# Mutations in an antibody Fv against a Cytophagales response regulator

The target came from a Cytophagales response regulator containing CheY-like receiver, AAA-type ATPase and DNA-binding domains.

Target sequence, possibly a single domain: MNSFHSIILVDDDPINNLINRRLITRLNISPIVEEFLEAEKAIEKLRRLDKSLNTLIFLDINMPVMNGWDFLNHYILEFSERNDKIVVLSSSIDFQDRQRASEYKCVFGFIEKPLTPEKIKSIL

Starting Fv, numbered sequentially along each chain: VH: QVQLVQSGAEVKKPGASVKVSCKASGYTIRFHAMNWMRQAPGQGLEWMGWILKFAGETKYADKFQGRVTFTLDTSISTAYMELSRLRSDDTAVYYCARTGAAVGGLDYWGQGTLVTVSS VL: DVVMTQSPLSLPVTLGQPASISCRSSQSLLYSFGNNYLHWYLQKPGQSPQLLIYKGSNRFSGVPDRFSGSGSGTDFTLKISRVEAEDVGVYYCMQLLGDTSTFGQGTKLEIK

Predicted starting complex, target first:
């Protein structure tokens, strides 16, 4: 069973974060679930988190100001020594977004919204 | 050097199921769709579908929907195709092949697995 | 389903002469960023298929430059500028647009 120190949810919609927190809590893959409405706040959290503590990050790519692609580009520059797994969430079925996401070595999976237990299990 | 090695030939009776394996080496199977094709004796290639762990998606050609199941075991880099309720016209060579990332086509193929369905 | 139609289905050719195989799709295979999701394969006798041309016109690694692909949208052509004995086999066009794929019927190339 894969176990993570914490689950990080990055989505600019607080309703999505609330729904996804409840769903993820029921899957019991980490005792800690943290939500961020802004990519920059998630980056600040990763700066403080011990590099040996791995996280599973659900990242919405369609965010204002600093979008999920901007987060990914920042992640590969600053956090190359971390072993987090990033799952990109998209509202788009665009094949090109799926291809683009797969080119980031830190990206573990790609899920079309809405997030469901079945979709998470199919990635893991 | 990417390589796909399939399980050996099988003989089945009508109504049975068959499960063909495809062991991948030289790349990480999570990031490439694994396709399955078949070729009946003397006939052309027929696409059966694909599975992609990266996106958690599986697609089946309409003809096989409800009879075929694709699975992956990423821990041993192996893909599986299971075809149920076999008929004599399911006799074919079954191939696995991966989708190349930038290529977009089926860049590496397994050696094929002959499945014979006879009473 | 996207229907892929090849012609000719049988192609006898004299060694050293050019060969041309046509593939027509029932739907456009031109997708985002100008890519045509049409691929060509050769299945030599007793072998698995091997990729020749990807995305309409790009030669796969190790494929001789006598093979070329052209066309866009619905009409595609594979050309062999000078046929060699090792080119014998069945040629397939294939679309992989979006989530599904279809092969053409195959063109059997033989030396006269």
């Amino acid at each position: 069973m894969n176990s993570f120190h914490s689950i990080i949810l990055v989505d600019d919609d607080p309703i999505n974060n609330l729904i996804n927190r409840r769903l993820i809590t029921r899957l019991n893959i980490s005792p800690i679930v943290e939500e961020f409405l802004e990519a920059e706040k998630a980056i600040e959290k990763l700066r403080r988190l011990d590099k040996s503590l791995n996280t599973l990050i659900f990242l919405d790519i369609n965010m204002p100001v600093m979008n999920g692609w901007d987060f990914l580009n920042h992640y590969i520059l600053e956090f190359s020594e971390r072993n987090d797994k990033i799952v990109v969430l998209s509202s788009s079925i665009d094949f090109q977004d799926r291809q683009r996401a797969s080119e980031y070595k830190c990206v573990f999976g790609f899920i079309e919204k809405p997030l469901t237990p079945e979709k998470i299990k199919s990635i893991l | 050097q990417v390589q796909l090695v399939q399980s050996g030939a099988e003989v089945k009776k009508p109504g049975a199921s068959v499960k063909v394996s495809c062991k991948a080496s030289g790349y990480t199977i999570r990031f490439h769709a694994m396709n399955w094709m078949r070729q009946a004796p003397g006939q052309g290639l027929e696409w059966m579908g694909w599975i992609l762990k990266f996106a958690g998606e599986t697609k089946y050609a309409d003809k096989f929907q409800g009879r075929v199941t694709f699975t992956l075991d990423t821990s041993i880099s192996t893909a599986y195709m299971e075809l149920s309720r076999l008929r004599s016209d399911d006799t074919a060579v079954y191939y696995c092949a991966r989708t190349g990332a930038a290529v977009g086509g089926l860049d590496y193929w397994g050696q094929g697995t002959l499945v014979t369905v006879s009473s | 389903d996207v229907v892929m139609t090849q012609s000719p289905l049988s192609l006898p050719v004299t060694l050293g002469q050019p060969a041309s195989i046509s593939c027509r799709s029932s739907q456009s295979l031109l997708y985002s960023f100008g890519n045509n999701y049409l691929h060509w394969y050769l299945q030599k006798p007793g072998q698995s298929p091997q990729l020749l041309i990807y995305k309409g016109s790009n030669r796969f690694s190790g494929v001789p430059d006598r093979f070329s692909g052209s066309g866009s949208g619905t009409d595609f052509t594979l050309k062999i500028s000078r046929v060699e004995a090792e080119d014998v086999g069945v040629y397939y066009c294939m679309q992989l647009l979006g989530d599904t794929s279809t092969f053409g019927q195959g063109t059997k190339l033989e030396i006269k």

All structures and binding changes here were computed predictions, not laboratory measurements.

1. When heavy-chain Phe31Arg and Leu52Tyr were applied to the starting design, predicted binding went up. Heavy-chain Phe31 had only grazed target Val107 and Phe108, whereas arginine hydrogen-bonded to the backbone of target Ser102, Tyr104 and Val107. Its several donor groups suit exposed carbonyls. Heavy-chain position 52 went from brushing target Arg98 to lying against target Phe95, and light-chain Tyr31 settled against target Asp94. Either mutation could have helped, and this mutant became the current lead.

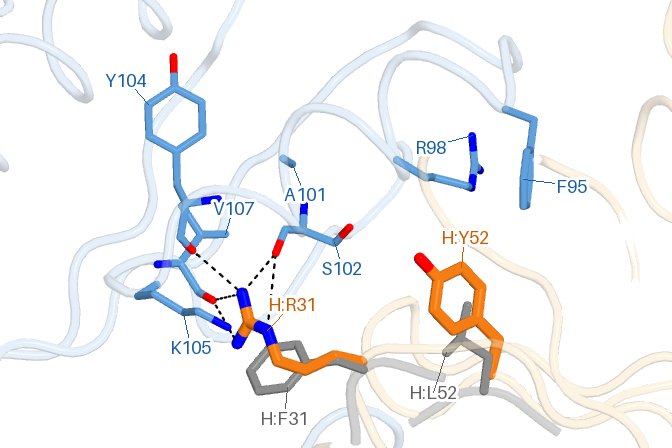
Heavy-chain Phe31Arg and Leu52Tyr near target Phe95, Arg98, Ser102, Tyr104 and Val107, with old side chains gray, new ones orange and target residues blue. The close-ups each come from a single predicted structure, whose polar contacts are dashed; the text follows the consensus of the predictions, so the two can differ.

2. Swapped into the current lead, heavy-chain Arg30Ile and Ala101Ser severely impaired predicted binding. Heavy-chain Arg30 had hydrogen-bonded to the backbone of target Phe108 and Ile123, and the backbone of heavy-chain Ala101 to target Gln99. The mutant could not be placed reliably, so its contacts were unknown. Isoleucine, however, has no side-chain donor to replace those of arginine, a plausible cost. Neither mutation was kept.

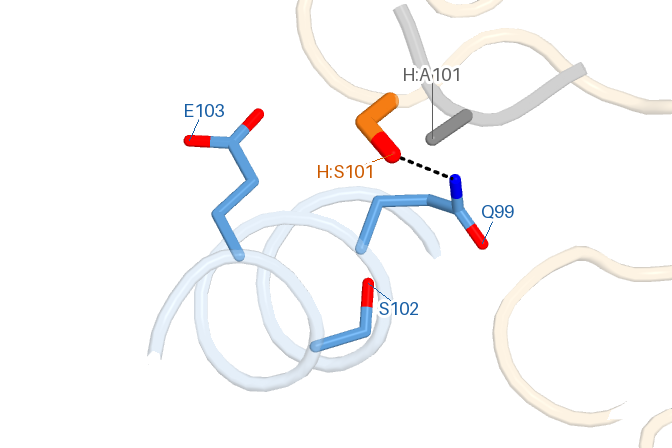
Heavy-chain Ala101Ser beside target Gln99, Ser102 and Glu103.

3. Swapping in heavy-chain Gly100Asn and light-chain Tyr37Lys left the Fv a far weaker predicted binder. The glycine had lightly touched target Gln99, while the tyrosine had both packed against and hydrogen-bonded to target Gln96. No dependable arrangement emerged for the mutant. Flexible lysine may have been a poor substitute for a ring, although the asparagine could also have been responsible. The current lead stood.

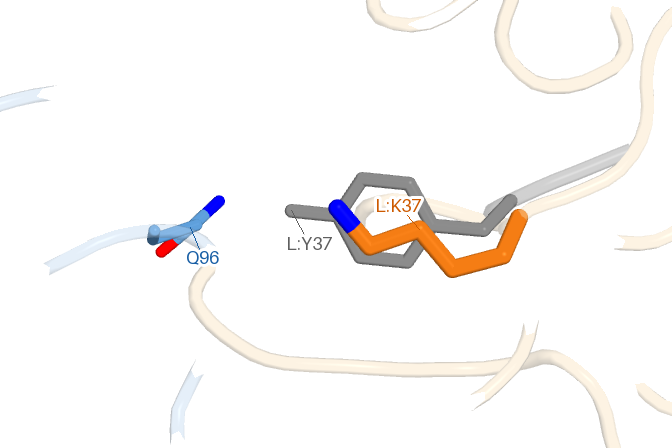
Light-chain Tyr37Lys beside target Gln96, overlaid on the earlier design's pose.

4. After heavy-chain Phe54Ser and light-chain Tyr31Asn, modelled binding deteriorated sharply. Heavy-chain Phe54 had nestled among target Ala101, Ser102 and Val107 through Phe110, with a backbone-to-backbone hydrogen bond to Phe110. Light-chain Tyr31 had rested on target Asp94. The new complex was too uncertain to read, but two small polar residues probably could not cover what the rings had covered. Both were dropped.

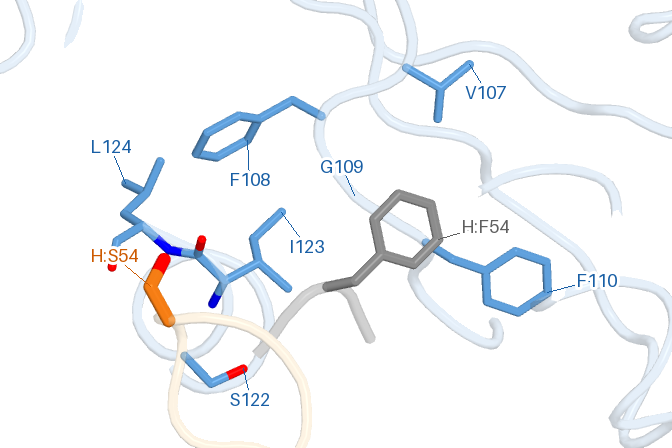
Heavy-chain Phe54Ser near target Val107 through Phe110, overlaid on the earlier design's pose.

5. When heavy-chain Ala102Ser and light-chain Leu96Asn were applied, predicted binding went up substantially. Neither old residue had made a steady contact. The serine now just reached target Glu103, and the asparagine target Gln96. Elsewhere, heavy-chain Trp50 gained packing against target Phe95, as did heavy-chain Glu57 against target Arg98, and light-chain Tyr31 hydrogen-bonded to target Asp94. The faint direct contacts hardly explained so large a gain, so the pair may have helped the surrounding loops settle. This mutant became the current lead.

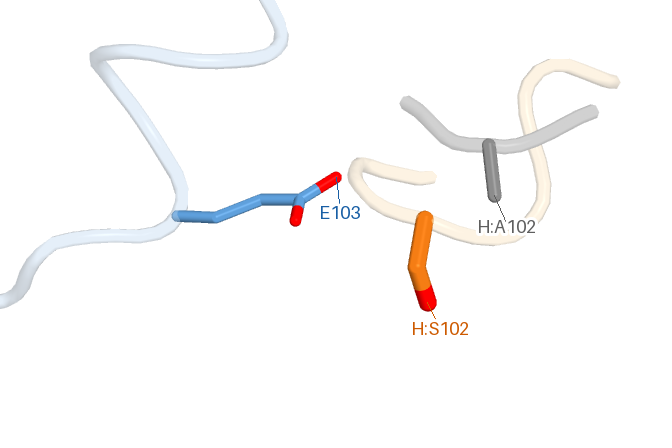
Heavy-chain Ala102Ser beside target Glu103.

6. Introduced into that lead, heavy-chain Arg31Tyr and Lys53Pro greatly impaired computed binding. The arginine's hydrogen bonds to the target backbone gave way to glancing contacts. The lysine had bonded to the backbone of target Ser122 and Leu124 and lain along that stretch, whereas proline only skimmed target Ile123. Light-chain Tyr31 also shifted its hydrogen bond from target Asp94 to Asp97. Losing two long hydrogen-bond donors was the likely cause, and the pair was discarded.

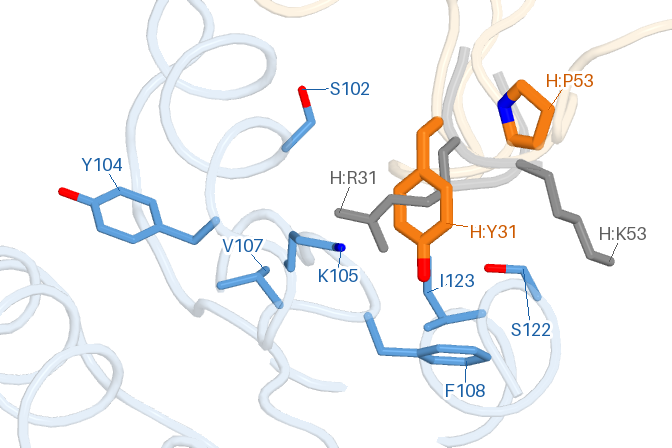
Heavy-chain Arg31Tyr and Lys53Pro with target Ser102, Tyr104, Val107, Ser122 and Ile123.

7. Swapping in heavy-chain Phe54Leu and light-chain Tyr31Arg made the Fv a much weaker binder in the prediction. These removed the ring lodged beside target Val107 through Phe110 and the tyrosine that engaged target Asp94 and Gln96. With no trustworthy placement of the mutant, the loss could not be divided between them. The current lead was unchanged.

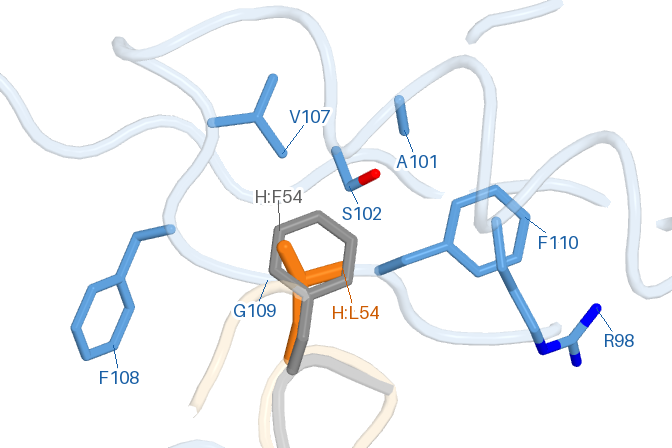
Heavy-chain Phe54Leu among target Ala101, Ser102 and Val107 through Phe110.

8. After heavy-chain Phe54Leu and light-chain Gly98Asp, predicted binding deteriorated markedly. Leucine preserved the backbone bond to target Phe110 but no longer packed against target Ala101, Val107 or Phe108. Light-chain position 98 grazed target Phe95 both before and after. New contacts, including heavy-chain Arg31 with target Lys105, did not compensate. Leucine seemed too small for this site, although it was never tested alone. Neither mutation was retained.

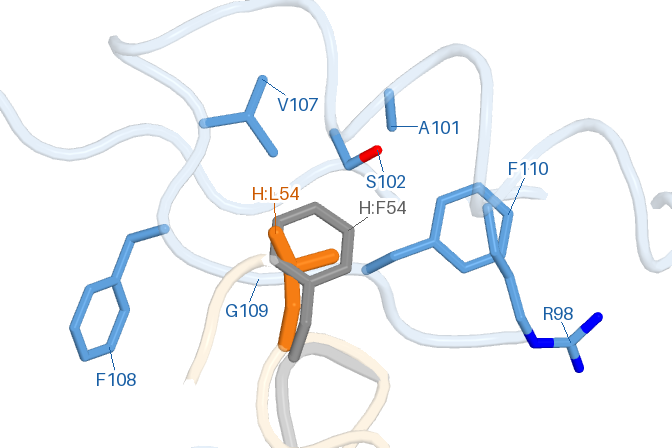
Heavy-chain Phe54Leu with target Arg98, Ala101, Ser102 and Val107 through Phe110.

9. When heavy-chain Tyr52Phe and Glu57Ser were applied, modelled binding went down steeply. In the current lead, heavy-chain Tyr52 only brushed target Arg98, Gln99 and Ser102, and phenylalanine packed more closely against that arginine. Serine, however, gave up the glutamate's salt bridge and packing with the same residue, and light-chain Asp99 lost its packing against target Phe95. The missing charge pair was the likeliest explanation. This mutant was set aside.

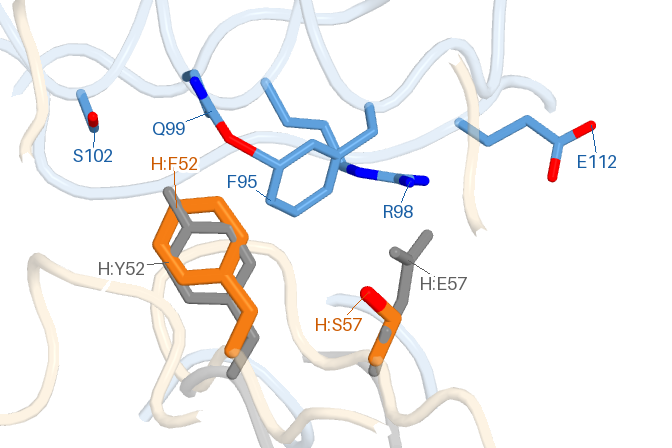
Heavy-chain Tyr52Phe and Glu57Ser around target Phe95, Arg98 and Glu112.

10. Placed in the current lead, heavy-chain Ala55Phe and light-chain Tyr31Asn strongly impaired predicted binding. The alanine had sat against target Arg98, where a bulky ring may not have fitted. Asparagine may also have been too short to reproduce the tyrosine's contacts with target Asp94 and Gln96. The mutant's position was too uncertain to check either idea, and both mutations were dropped.

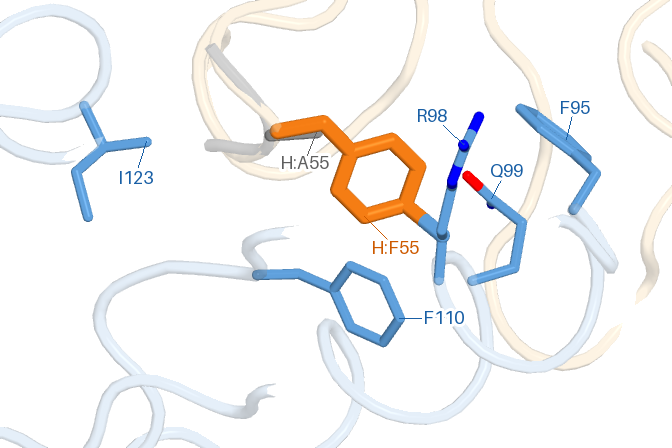
Heavy-chain Ala55Phe near target Phe95, Arg98 and Phe110.

11. Swapping in heavy-chain Trp50Ile and light-chain Asn96Arg left a far weaker predicted binder. The tryptophan had leaned on target Phe95, and the asparagine had lightly touched target Gln96. No reliable complex emerged, so lost aromatic packing and crowding by the long arginine both remained possible. The current lead stayed.

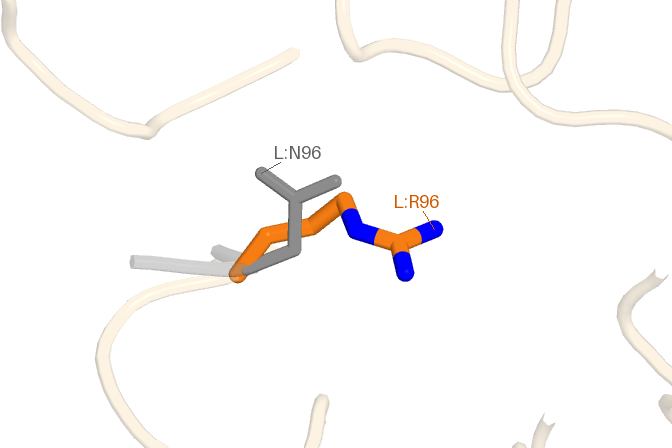
Light-chain Asn96Arg overlaid on the earlier design's pose, with no target residue near enough to draw.

12. After heavy-chain Tyr52Met and Ser102Gly, computed binding deteriorated greatly. Both positions had made only faint contacts. Now methionine packed against target Arg98, and the glycine backbone hydrogen-bonded to target Glu103. Target Phe95 exchanged packing with light-chain Asp99 for packing with heavy-chain Ala33. These contacts did not explain the loss, though glycine might have loosened its loop. The pair was not kept.

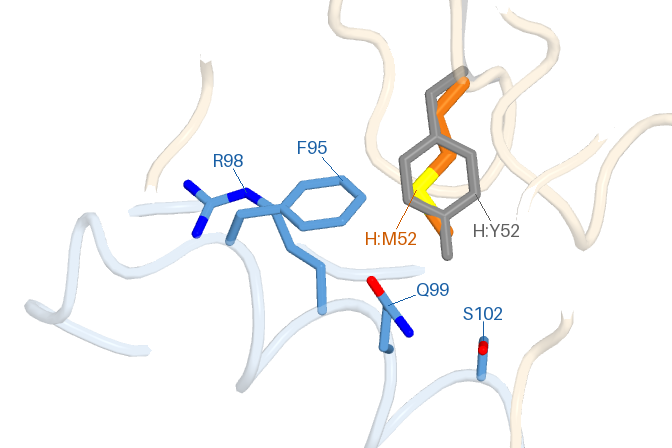
Heavy-chain Tyr52Met with target Phe95, Arg98, Gln99 and Ser102.

13. When heavy-chain Arg31Ser and Glu57Arg were applied, predicted binding fell a long way. Serine was probably too short to reach the target backbone that heavy-chain Arg31 had held. The other mutation replaced the salt-bridge partner of target Arg98 with a like charge, inviting repulsion. Both were inferences, since the mutant had no credible placement, and the current lead held.

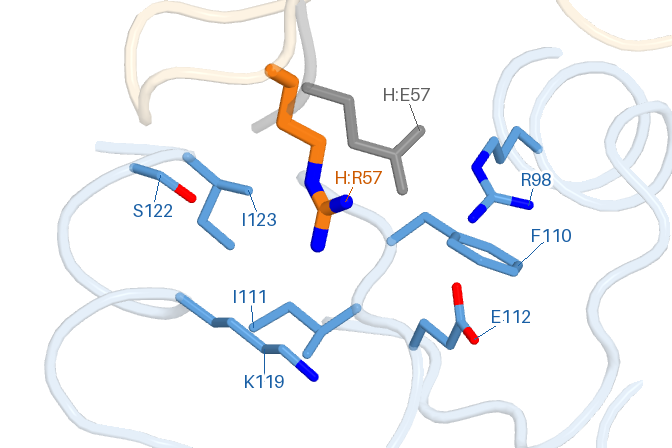
Heavy-chain Glu57Arg near target Arg98, Phe110 and Glu112, overlaid on the earlier design's pose.

14. Swapped into the current lead, heavy-chain Tyr52Phe and Gly100Pro boosted predicted binding. Phenylalanine packed against target Phe95 and Arg98, where tyrosine had made only light contacts. Proline, like glycine, merely grazed target Gln99, but may have stiffened the loop, as neighbouring heavy-chain Ala101 gained packing against target Gln99 and Glu103. Light-chain Asp99 again lost its packing against target Phe95. Mutant 9 had also carried heavy-chain Tyr52Phe, so the accompanying mutation evidently mattered. Both mutations were kept.

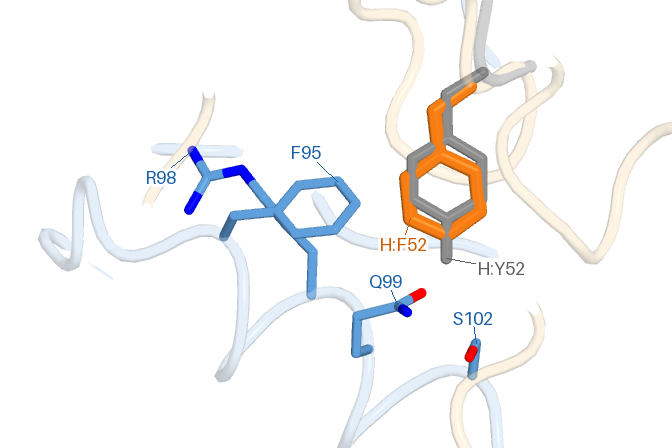
Heavy-chain Tyr52Phe with target Phe95, Arg98, Gln99 and Ser102.

Mutant 14 ranked best overall, with a confidently modelled interface and predicted binding far above the start. It carried heavy-chain Phe31Arg, Leu52Phe, Gly100Pro and Ala102Ser, plus light-chain Leu96Asn.

Its sequence: VH: QVQLVQSGAEVKKPGASVKVSCKASGYTIRRHAMNWMRQAPGQGLEWMGWIFKFAGETKYADKFQGRVTFTLDTSISTAYMELSRLRSDDTAVYYCARTPASVGGLDYWGQGTLVTVSS VL: DVVMTQSPLSLPVTLGQPASISCRSSQSLLYSFGNNYLHWYLQKPGQSPQLLIYKGSNRFSGVPDRFSGSGSGTDFTLKISRVEAEDVGVYYCMQNLGDTSTFGQGTKLEIK

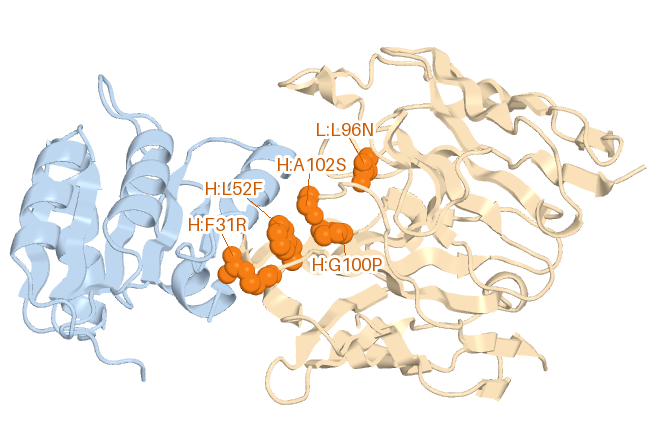
The whole final complex, with the target pale blue, the binder pale orange and side chains that differ from the start as orange spheres.

So what did this target want? Because mutations came in pairs, individual preferences remained inferences. The predictions favored long, positive hydrogen-bond donors facing the target backbone: heavy-chain Arg30, Arg31 and Lys53. They favored aromatic rings, with heavy-chain Phe54 against target Val107 through Phe110, heavy-chain Trp50 and Phe52 on target Phe95, and light-chain Tyr31 and Tyr37 around target Asp94 and Gln96. Target Arg98 was best served by acidic heavy-chain Glu57 and small heavy-chain Ala55. Where contact was light, they favored heavy-chain Pro100 and the small polar heavy-chain Ser102 and light-chain Asn96. They argued against shortening the donors, replacing the rings, removing or reversing the charge facing target Arg98, and adding bulk at heavy-chain 55 or light-chain 96.